The chemical problem at this site is one of mixed character. The target, an archaeal RNA polymerase or perhaps one domain of it, offers helices that carry acidic side chains beside small, greasy alanines, with a short loop adding a leucine. A binder must answer negative charge and also cover shallow nonpolar ground with side chains of the right shape. The binder here was a nanobody, whose three variable loops (CDR1, CDR2 and CDR3) face the target. Every structure and every verdict on binding below was computed; nothing was measured.

Target sequence: MNLIEQIQYEHKLALDHVRHLTRITRSEAEAVMAALDGLEHVDAYYAAKIADILPAHPDDVRAIFARERFSVGSDEIEAIIAAVQENTEA

Starting nanobody: EVQLAESGGGLVEPGGSLRLSCAASGRFKVVFRFGWGRQAPGKQRELVATITATGDTEYVDSVKGRFTISRDNAKNTVYLQMNSLKPEDTAVYYCNAKAILRRGGIDDSWGQGTQVTVSS

Computed backbone of the complex, before any changes:
């Protein structure tokens, strides 16, 4: 696969991700990200990813962090789920 | 931080019931877990029931089927319905809350406790 084809493939994956995100408003996504501010393992990248995925169960959260060398404790997992629930209408 | 106000303790006969309440207030974004712990004289505090923000509950075996934890998210209040009370349930009951603070970070707070005495 040449560089142009790889960029096009990655662009398509990003567009599919954005379509999934349209389940909530921009305002709701910003509220979720603000609620996550200050959690130990949630930087800006993970805050955006959490607002994108809207994890509802601990396994959803664990999957988001699966490639990291650190593990997210049960308290932080529950805090993430609560932040999503508190700031979304679903 | 998180401030916890317990109420509902008292003296009750074996087989009786009590309902504990605890309201959380202060500078937090969300309480993601409430719990109730108890401490009998000469014993260490034990967590007896917990409830998550999504309503998932856990109980220690000694209270399963007799105690029910619930929460009202709009009021930031947790309840413990205690039925079929036994003398061994006598303890100071403490409210516990784990929250995301307004300033950021996770806080684990305990209330001042309410006495429950089960005696004939």
């Amino acid at each position: 696969m040449n560089l142009i084809e790889q960029i096009q493939y990655e662009h398509k994956l990003a567009l599919d991700h954005v379509r999934h995100l349209t389940r909530i408003t921009r305002s709701e996504a910003e509220a979720v990200m603000a609620a996550l501010d200050g959690l130990e393992h949630v930087d800006a990248y993970y805050a955006a990813k959490i607002a994108d995925i809207l994890p509802a169960h601990p396994d959803d959260v664990r999957a988001i962090f699966a490639r990291e060398r650190f593990s997210v404790g049960s308290d932080e997992i529950e805090a993430i789920i609560a932040a999503v629930q508190e700031n979304t209408e679903a | 931080e998180v401030q916890l106000a317990e109420s509902g303790g008292g003296l009750v006969e074996p087989g009786g019931s009590l309902r504990l309440s605890c309201a959380a207030s202060g500078r937090f974004k969300v309480v993601f877990r409430f719990g109730w712990g108890r401490q009998a004289p000469g014993k260490q505090r034990e967590l007896v029931a917990t409830i998550t923000a999504t309503g998932d509950t856990e109980y220690v075996d000694s209270v399963k089927g007799r105690f029910t934890i619930s929460r009202d998210n709009a009021k930031n209040t947790v309840y413990l319905q205690m039925n079929s009370l036994k003398p061994e349930d006598t303890a100071v009951y403490y409210c516990n809350a784990k929250a995301i603070l307004r300033r950021g970070g996770i806080d684990d707070s305990w209330g001042q406790g309410t006495q429950v005495t089960v005696s004939s």

Residues are numbered sequentially along each chain. In the starting model, the binder's Arg33 (CDR1) formed salt bridges with the target's Asp75 and Glu78, and its neighbors in all three loops surrounded that contact. Swaps were tried one at a time, each on the reference, meaning the best design so far by prediction.

## Phe32Tyr

Phe32, in CDR1, lay against the target's Asp75, Glu78 and Ala79. The swap kept the aromatic ring and added a hydroxyl. Phe32Tyr was predicted to weaken binding to the target, so the reference stayed as it was. Tyr32 touched the same three residues, while the binder's Asn73 and Thr54 gained contacts with Glu86 and Gln85, and Lys98 lost its packing on Asp75. The added polarity probably suited this spot poorly.

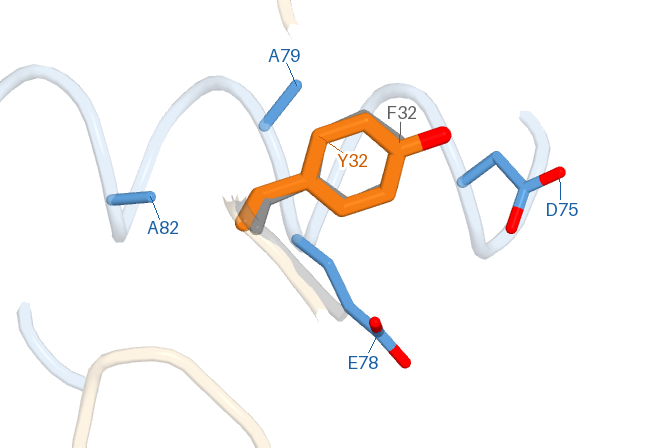
Phe32Tyr beside the target's Asp75, Glu78, Ala79 and Ala82, with the old side chain in gray, the new one in orange and target residues in blue. Each close-up shows one of several predicted models, with close polar atoms joined by dashes; the text follows the consensus of the predictions, so the two can differ.

## Ile100Met

Ile100, in CDR3, touched the target's Leu39 and Ala79. Methionine is also nonpolar, but longer and more flexible. By prediction, Ile100Met appeared to be neutral, and the reference was kept. Met100 held both contacts and reached Ala83 as well. Lys29 gained hydrogen bonds to the target's backbone, though Val30 lost its contact with Glu86. One nonpolar side chain seems to have stood in adequately for another.

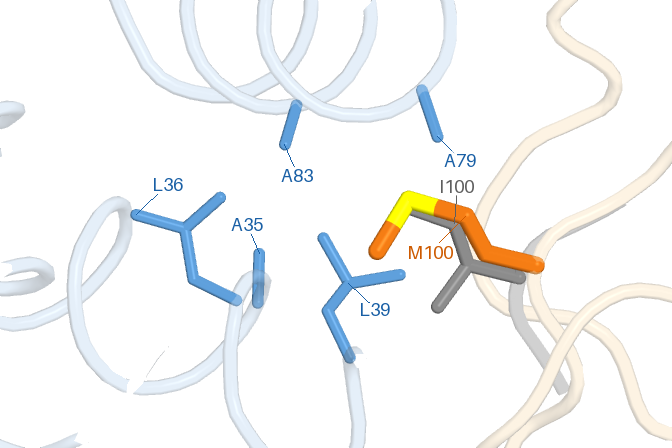
Ile100Met beside the target's Ala35, Leu36, Leu39, Ala79 and Ala83.

## Ile106Ala

Ile106, near the end of CDR3, packed against the target's Leu39, Asp75 and Glu76. Alanine removed most of that side chain. It was the Ile106Ala variant whose binding was assessed here, and that binding was predicted to be far weaker than the reference's. The swap was dropped. Ala106 only grazed Leu39, and Arg33 exchanged its salt bridge with Glu78 for a hydrogen bond to Ser74. Lost nonpolar bulk is the likely cause.

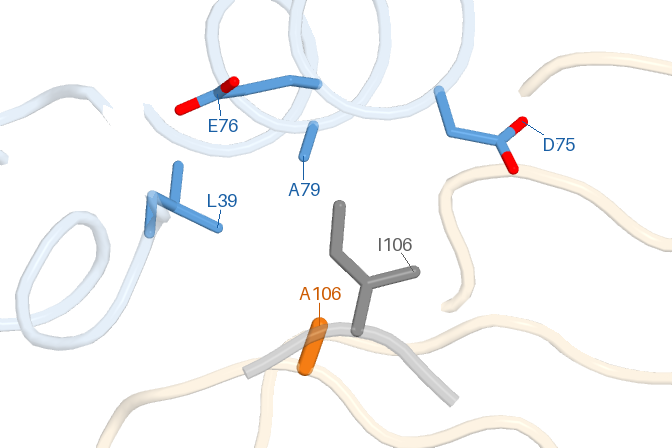
Ile106Ala beside the target's Leu39, Asp75, Glu76 and Ala79.

## Val30Ala

Val30, in CDR1, rested on the target's Ala82 and Glu86. The swap trimmed it to a single methyl group. Val30Ala was predicted to weaken binding to the target, and the reference stood. Ala30 still touched Glu86 but no longer Ala82. The smaller side chain probably gave up useful nonpolar contact.

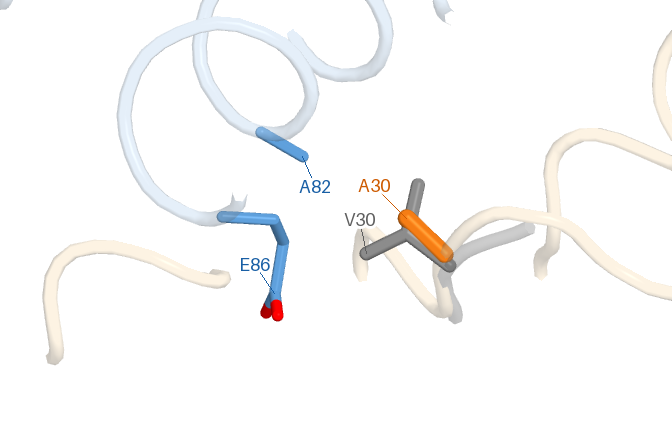
Val30Ala beside the target's Ala82 and Glu86.

## Ile106Leu

This swap returned to position 106, where isoleucine touched Leu39, Asp75 and Glu76 of the target. Leucine has the same size and greasiness but branches one carbon farther out. By prediction, Ile106Leu appeared to boost binding, and it was carried forward as the new reference. Yet Leu106 was modelled touching only Leu39 and Asp75, so the contacts do not explain the gain. A better fit of shape is possible.

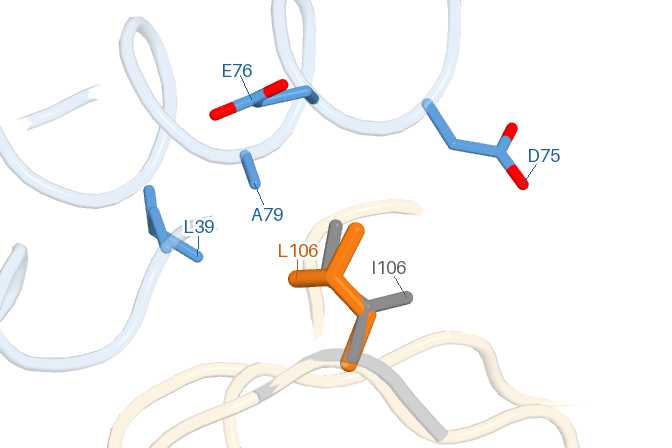
Ile106Leu beside the target's Leu39, Asp75, Glu76 and Ala79.

## Leu106Tyr

Leu106 now lay against the target's Leu39 and Asp75. Tyrosine offered a larger, aromatic side chain with a polar end. It was the Leu106Tyr variant whose binding was assessed here, and that binding was predicted to be far weaker than the reference's, which was retained. Tyr106 touched the same two residues, but the hydrogen bond from the backbone of the binder's Ala53 to the target's Gln85 was lost. The bulkier side chain may have disturbed the fit around it.

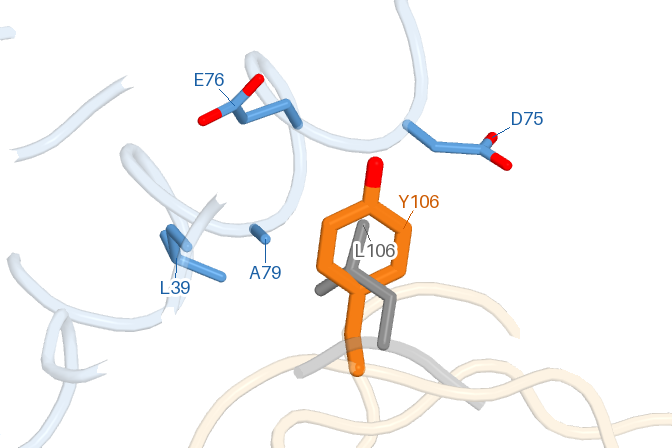
Leu106Tyr beside the target's Leu39, Asp75, Glu76 and Ala79.

## Ile100Leu

In the current reference, Ile100 touched the target's Ala79. The swap again exchanged isoleucine for leucine, this time with Leu106 already in place. Ile100Leu was predicted to strengthen binding to the target and became the new reference. Leu100 packed on Leu39 instead of Ala79, Leu106 regained Glu76, and the side chain of Lys29 gained hydrogen bonds to the backbone of Ala35 and Asp37. The improvement may owe as much to these neighbors as to residue 100 itself.

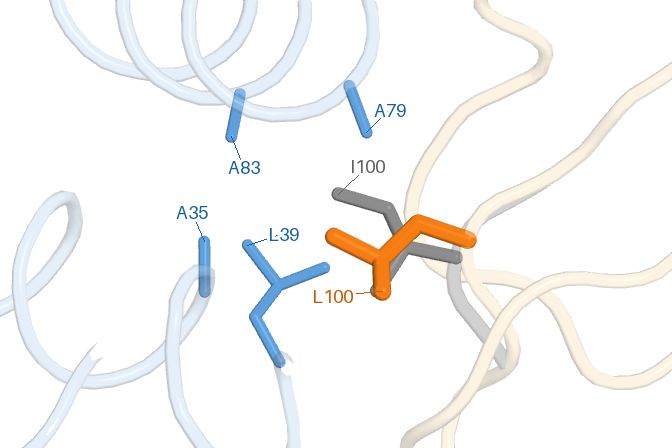
Ile100Leu beside the target's Ala35, Leu39, Ala79 and Ala83.

## Ala53Ser

Ala53, in CDR2, touched the target's Ala82, and its backbone formed a hydrogen bond to Gln85. Serine added a small hydroxyl. By prediction, Ala53Ser appeared to be neutral, and the reference was unchanged. Ser53 kept both interactions and made a further hydrogen bond to Gln85. That bond may merely have replaced one with water, leaving little net gain.

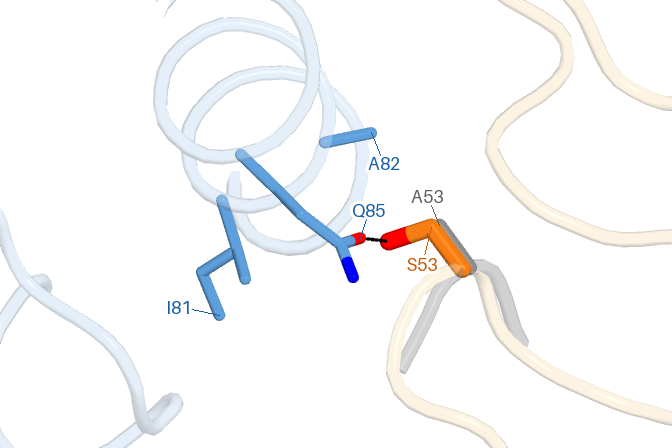
Ala53Ser beside the target's Ile81, Ala82 and Gln85.

## Arg103Ser

Arg103, in CDR3, had no steady contact with the target. The swap replaced a long, positively charged side chain with a short, neutral one. It was the Arg103Ser variant whose binding was assessed here, and that binding was predicted to be on par with the reference's, which was kept. Ser103 made no steady contact either, which fits a position outside the working interface.

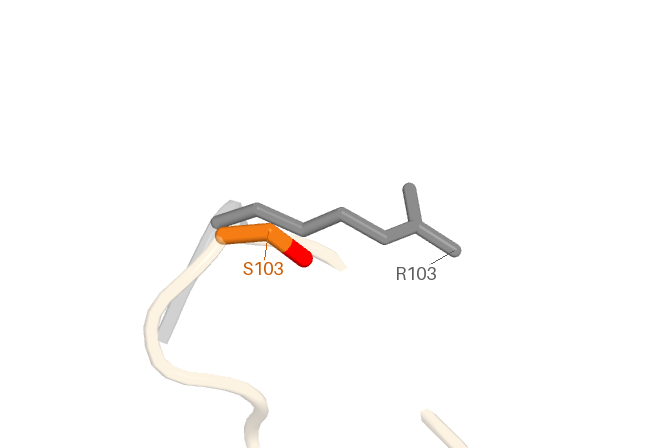
Arg103Ser, with no target residue close enough to be drawn.

## Phe32Ser

Phe32 still lay against the target's Asp75, Glu78 and Ala79. Serine took away the ring and left a small polar group. Phe32Ser was predicted to weaken binding to the target by a large margin, and was set aside. Ser32 kept some contact with Glu78 and Ala79 but lost Asp75. The missing aromatic bulk is the probable reason.

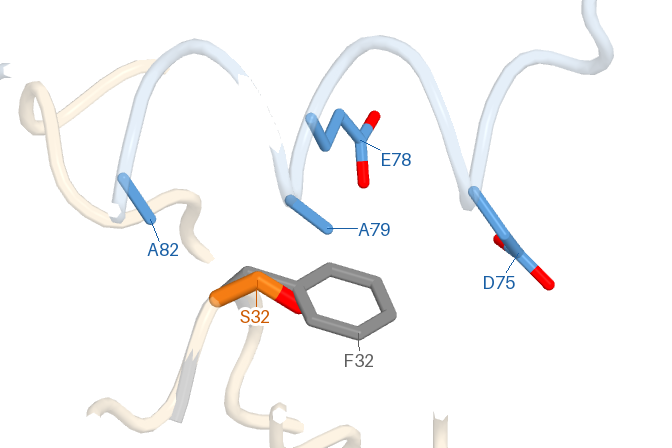
Phe32Ser beside the target's Asp75, Glu78, Ala79 and Ala82.

## Leu106Lys

Leu106 now touched Leu39, Asp75 and Glu76 of the target. With two acids so close, a positively charged lysine might look attractive. By prediction, Leu106Lys appeared to compromise binding severely, and the reference held. Lys106 touched only Leu39 and made no salt bridge; Lys29 lost its hydrogen bonds to the backbone of Ala35 and Asp37, while Leu100 gained Ala79. A charged side chain was probably a poor substitute for a greasy one here.

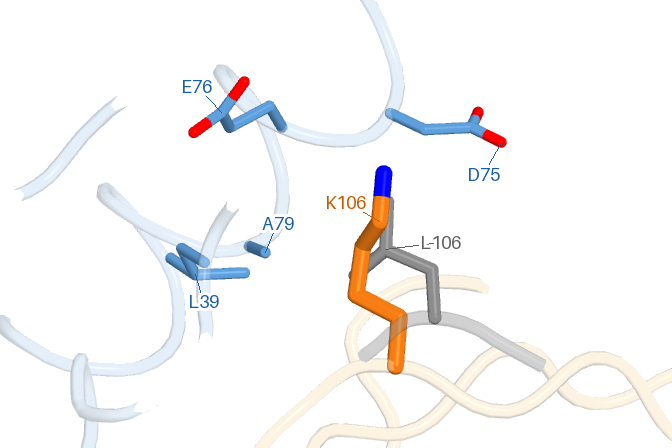
Leu106Lys beside the target's Leu39, Asp75, Glu76 and Ala79.

## Lys98Tyr

Lys98, in CDR3, packed on the target's Asp75 and formed a salt bridge with it. Tyrosine replaced the positive charge with a neutral aromatic ring. It was the Lys98Tyr variant whose binding was assessed here, and that binding was predicted to be far weaker than the reference's. The swap was not kept. The model could not place this variant reliably on the target, so no new contacts can be described. Loss of the charge pairing is the likeliest explanation.

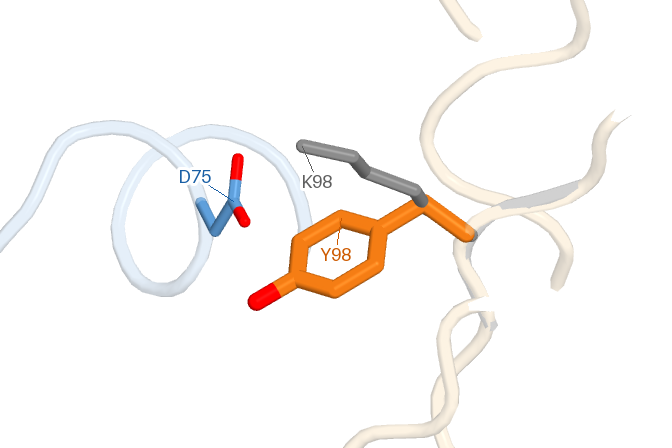
Lys98Tyr, laid onto the earlier design's pose, beside the target's Asp75.

## Leu106Val

Leu106 touched the target's Leu39, Asp75 and Glu76. Valine stayed nonpolar but was shorter. Leu106Val was predicted to weaken binding to the target greatly, leaving the reference in place. Val106 only brushed Leu39. Arg33 lost its salt bridge with Glu78 and gained a hydrogen bond to Ser74, the Ala53 backbone lost its bond to Gln85, and Thr52 moved onto Glu78. The shorter side chain probably failed to fill the space.

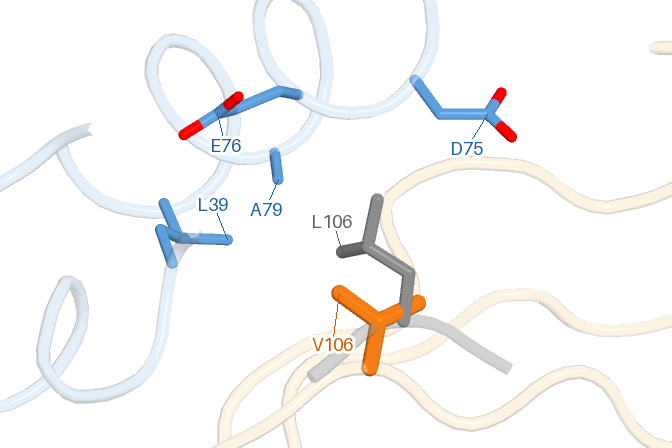
Leu106Val beside the target's Leu39, Asp75, Glu76 and Ala79.

## Thr52Ser

Thr52, in CDR2, made only marginal contact with the target's Glu78. Serine kept the hydroxyl and dropped a methyl group. By prediction, Thr52Ser appeared to be neutral, and the reference did not change. Ser52 sat just as lightly near Glu78, so there was little contact to lose.

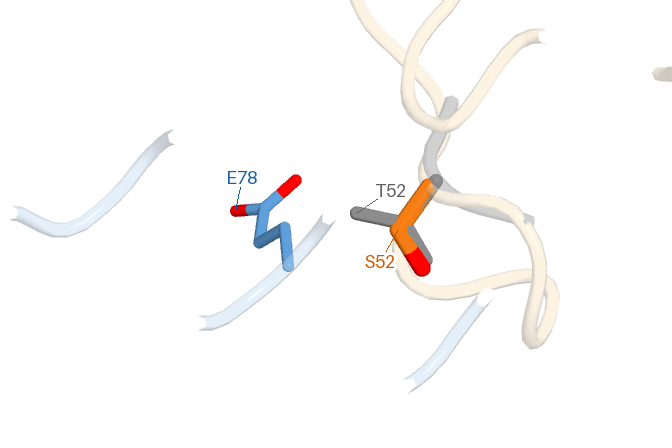
Thr52Ser beside the target's Glu78.

## Leu106His

Leu106 was swapped once more, from its contacts with Leu39, Asp75 and Glu76 to a polar aromatic ring. It was the Leu106His variant whose binding was assessed here, and that binding was predicted to be far weaker than the reference's, which remained. His106 touched only Leu39, and the whole modelled pose shifted: Lys29 left Ala34 and Ala35 for Asn87, Thr52 met Glu78, and Leu100 met Ala82. Histidine's polarity probably served poorly in a nonpolar role.

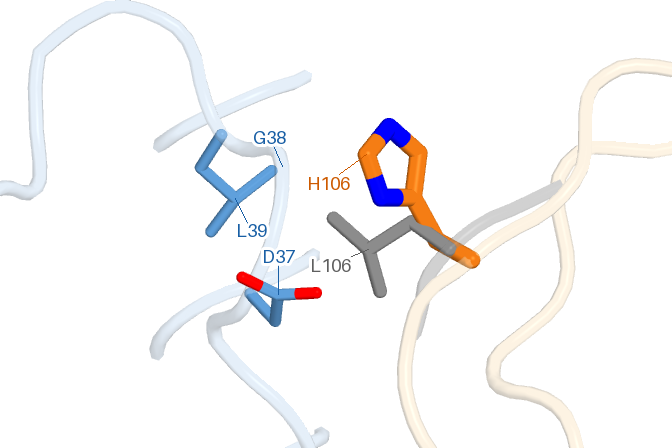
Leu106His, with the old binder laid onto the new pose, beside the target's Asp37, Gly38 and Leu39.

## Lys29Gly

Lys29, in CDR1, touched the target's Ala35, and its side chain formed hydrogen bonds to the backbone of Ala34, Ala35 and Asp37. Glycine has no side chain to do either. Lys29Gly was predicted to weaken binding to the target, and the reference was kept. Gly29 made only slight contact with Glu86, although Leu100 gained Ala79. The lost hydrogen bonds probably account for the decline.

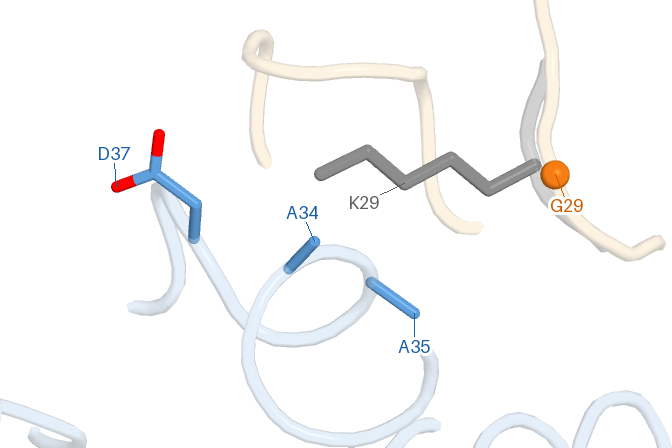
Lys29Gly beside the target's Ala34, Ala35 and Asp37.

## Phe32Ile

Phe32 held its place against the target's Asp75, Glu78 and Ala79. Isoleucine kept the greasiness but not the flat ring. By prediction, Phe32Ile appeared to compromise binding badly, and it was not adopted. No trustworthy placement on the target emerged, so the new contacts are unknown. The loss of the aromatic ring is a reasonable suspect.

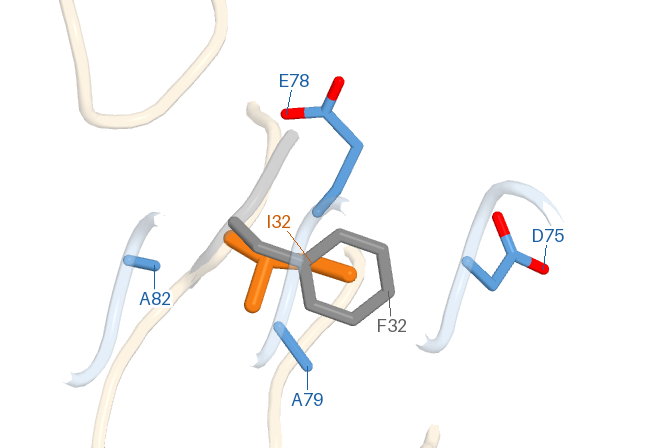
Phe32Ile beside the target's Asp75, Glu78, Ala79 and Ala82.

## Phe32Leu

The same phenylalanine, with the same three contacts, was swapped for leucine, another nonpolar side chain without a ring. It was the Phe32Leu variant whose binding was assessed here, and that binding was predicted to be far weaker than the reference's, which stood. Again the modelled pose was too uncertain to read contacts from. As with isoleucine, greasiness alone apparently did not replace the ring.

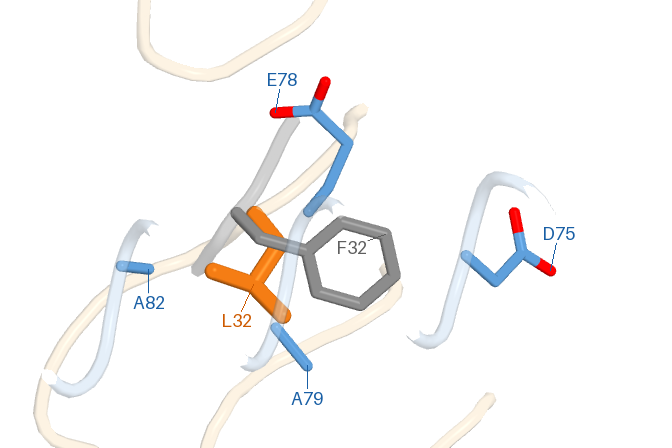
Phe32Leu beside the target's Asp75, Glu78, Ala79 and Ala82.

## The design that emerged

The best design by prediction was the starting nanobody with Ile106Leu/Ile100Leu. It was predicted to bind better than the start, with a confidently modelled interface.

Final nanobody: EVQLAESGGGLVEPGGSLRLSCAASGRFKVVFRFGWGRQAPGKQRELVATITATGDTEYVDSVKGRFTISRDNAKNTVYLQMNSLKPEDTAVYYCNAKALLRRGGLDDSWGQGTQVTVSS

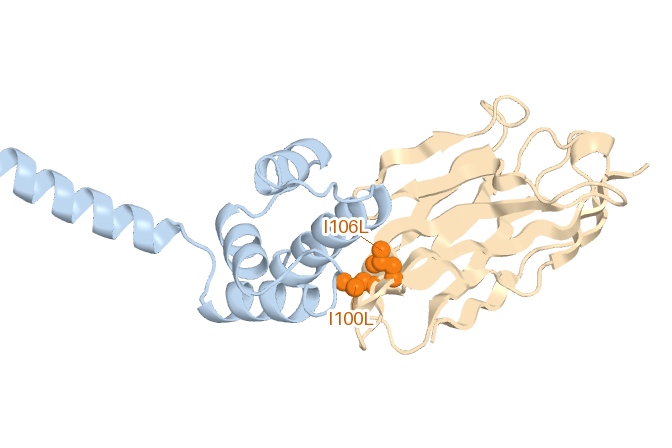
The whole final complex, with the target in pale blue, the binder in pale orange and the side chains that differ from the start as orange spheres.

## What this target wants from a binder

The predictions favor a nonpolar side chain of leucine's shape at position 106, against the target's Leu39, Asp75 and Glu76. Isoleucine was second best; alanine and valine were too short, and tyrosine, lysine and histidine fared no better. Acids nearby do not by themselves call for a positive charge.

Position 32 favors phenylalanine. Tyrosine cost less than serine, isoleucine or leucine, which suggests that the ring matters most and that a bare nonpolar surface suits it best. Position 98 favors lysine, paired with Asp75, though only tyrosine was tried in its place. Arg33 appears to play a similar role toward Asp75 and Glu78, but was never swapped.

At position 29, lysine's hydrogen bonds to the target's backbone look worth keeping, as does valine's modest bulk at position 30. Position 100 accepts nonpolar side chains, with leucine favored once Leu106 was present; whether it would help without Leu106 was not tested. Positions 52, 53 and 103 tolerated the small changes tried, so they offer room for adjustment but little evidence of gain.

What to avoid, on these predictions, is shortening or adding polarity at 106, removing the ring at 32, or giving up the positive charge at 98.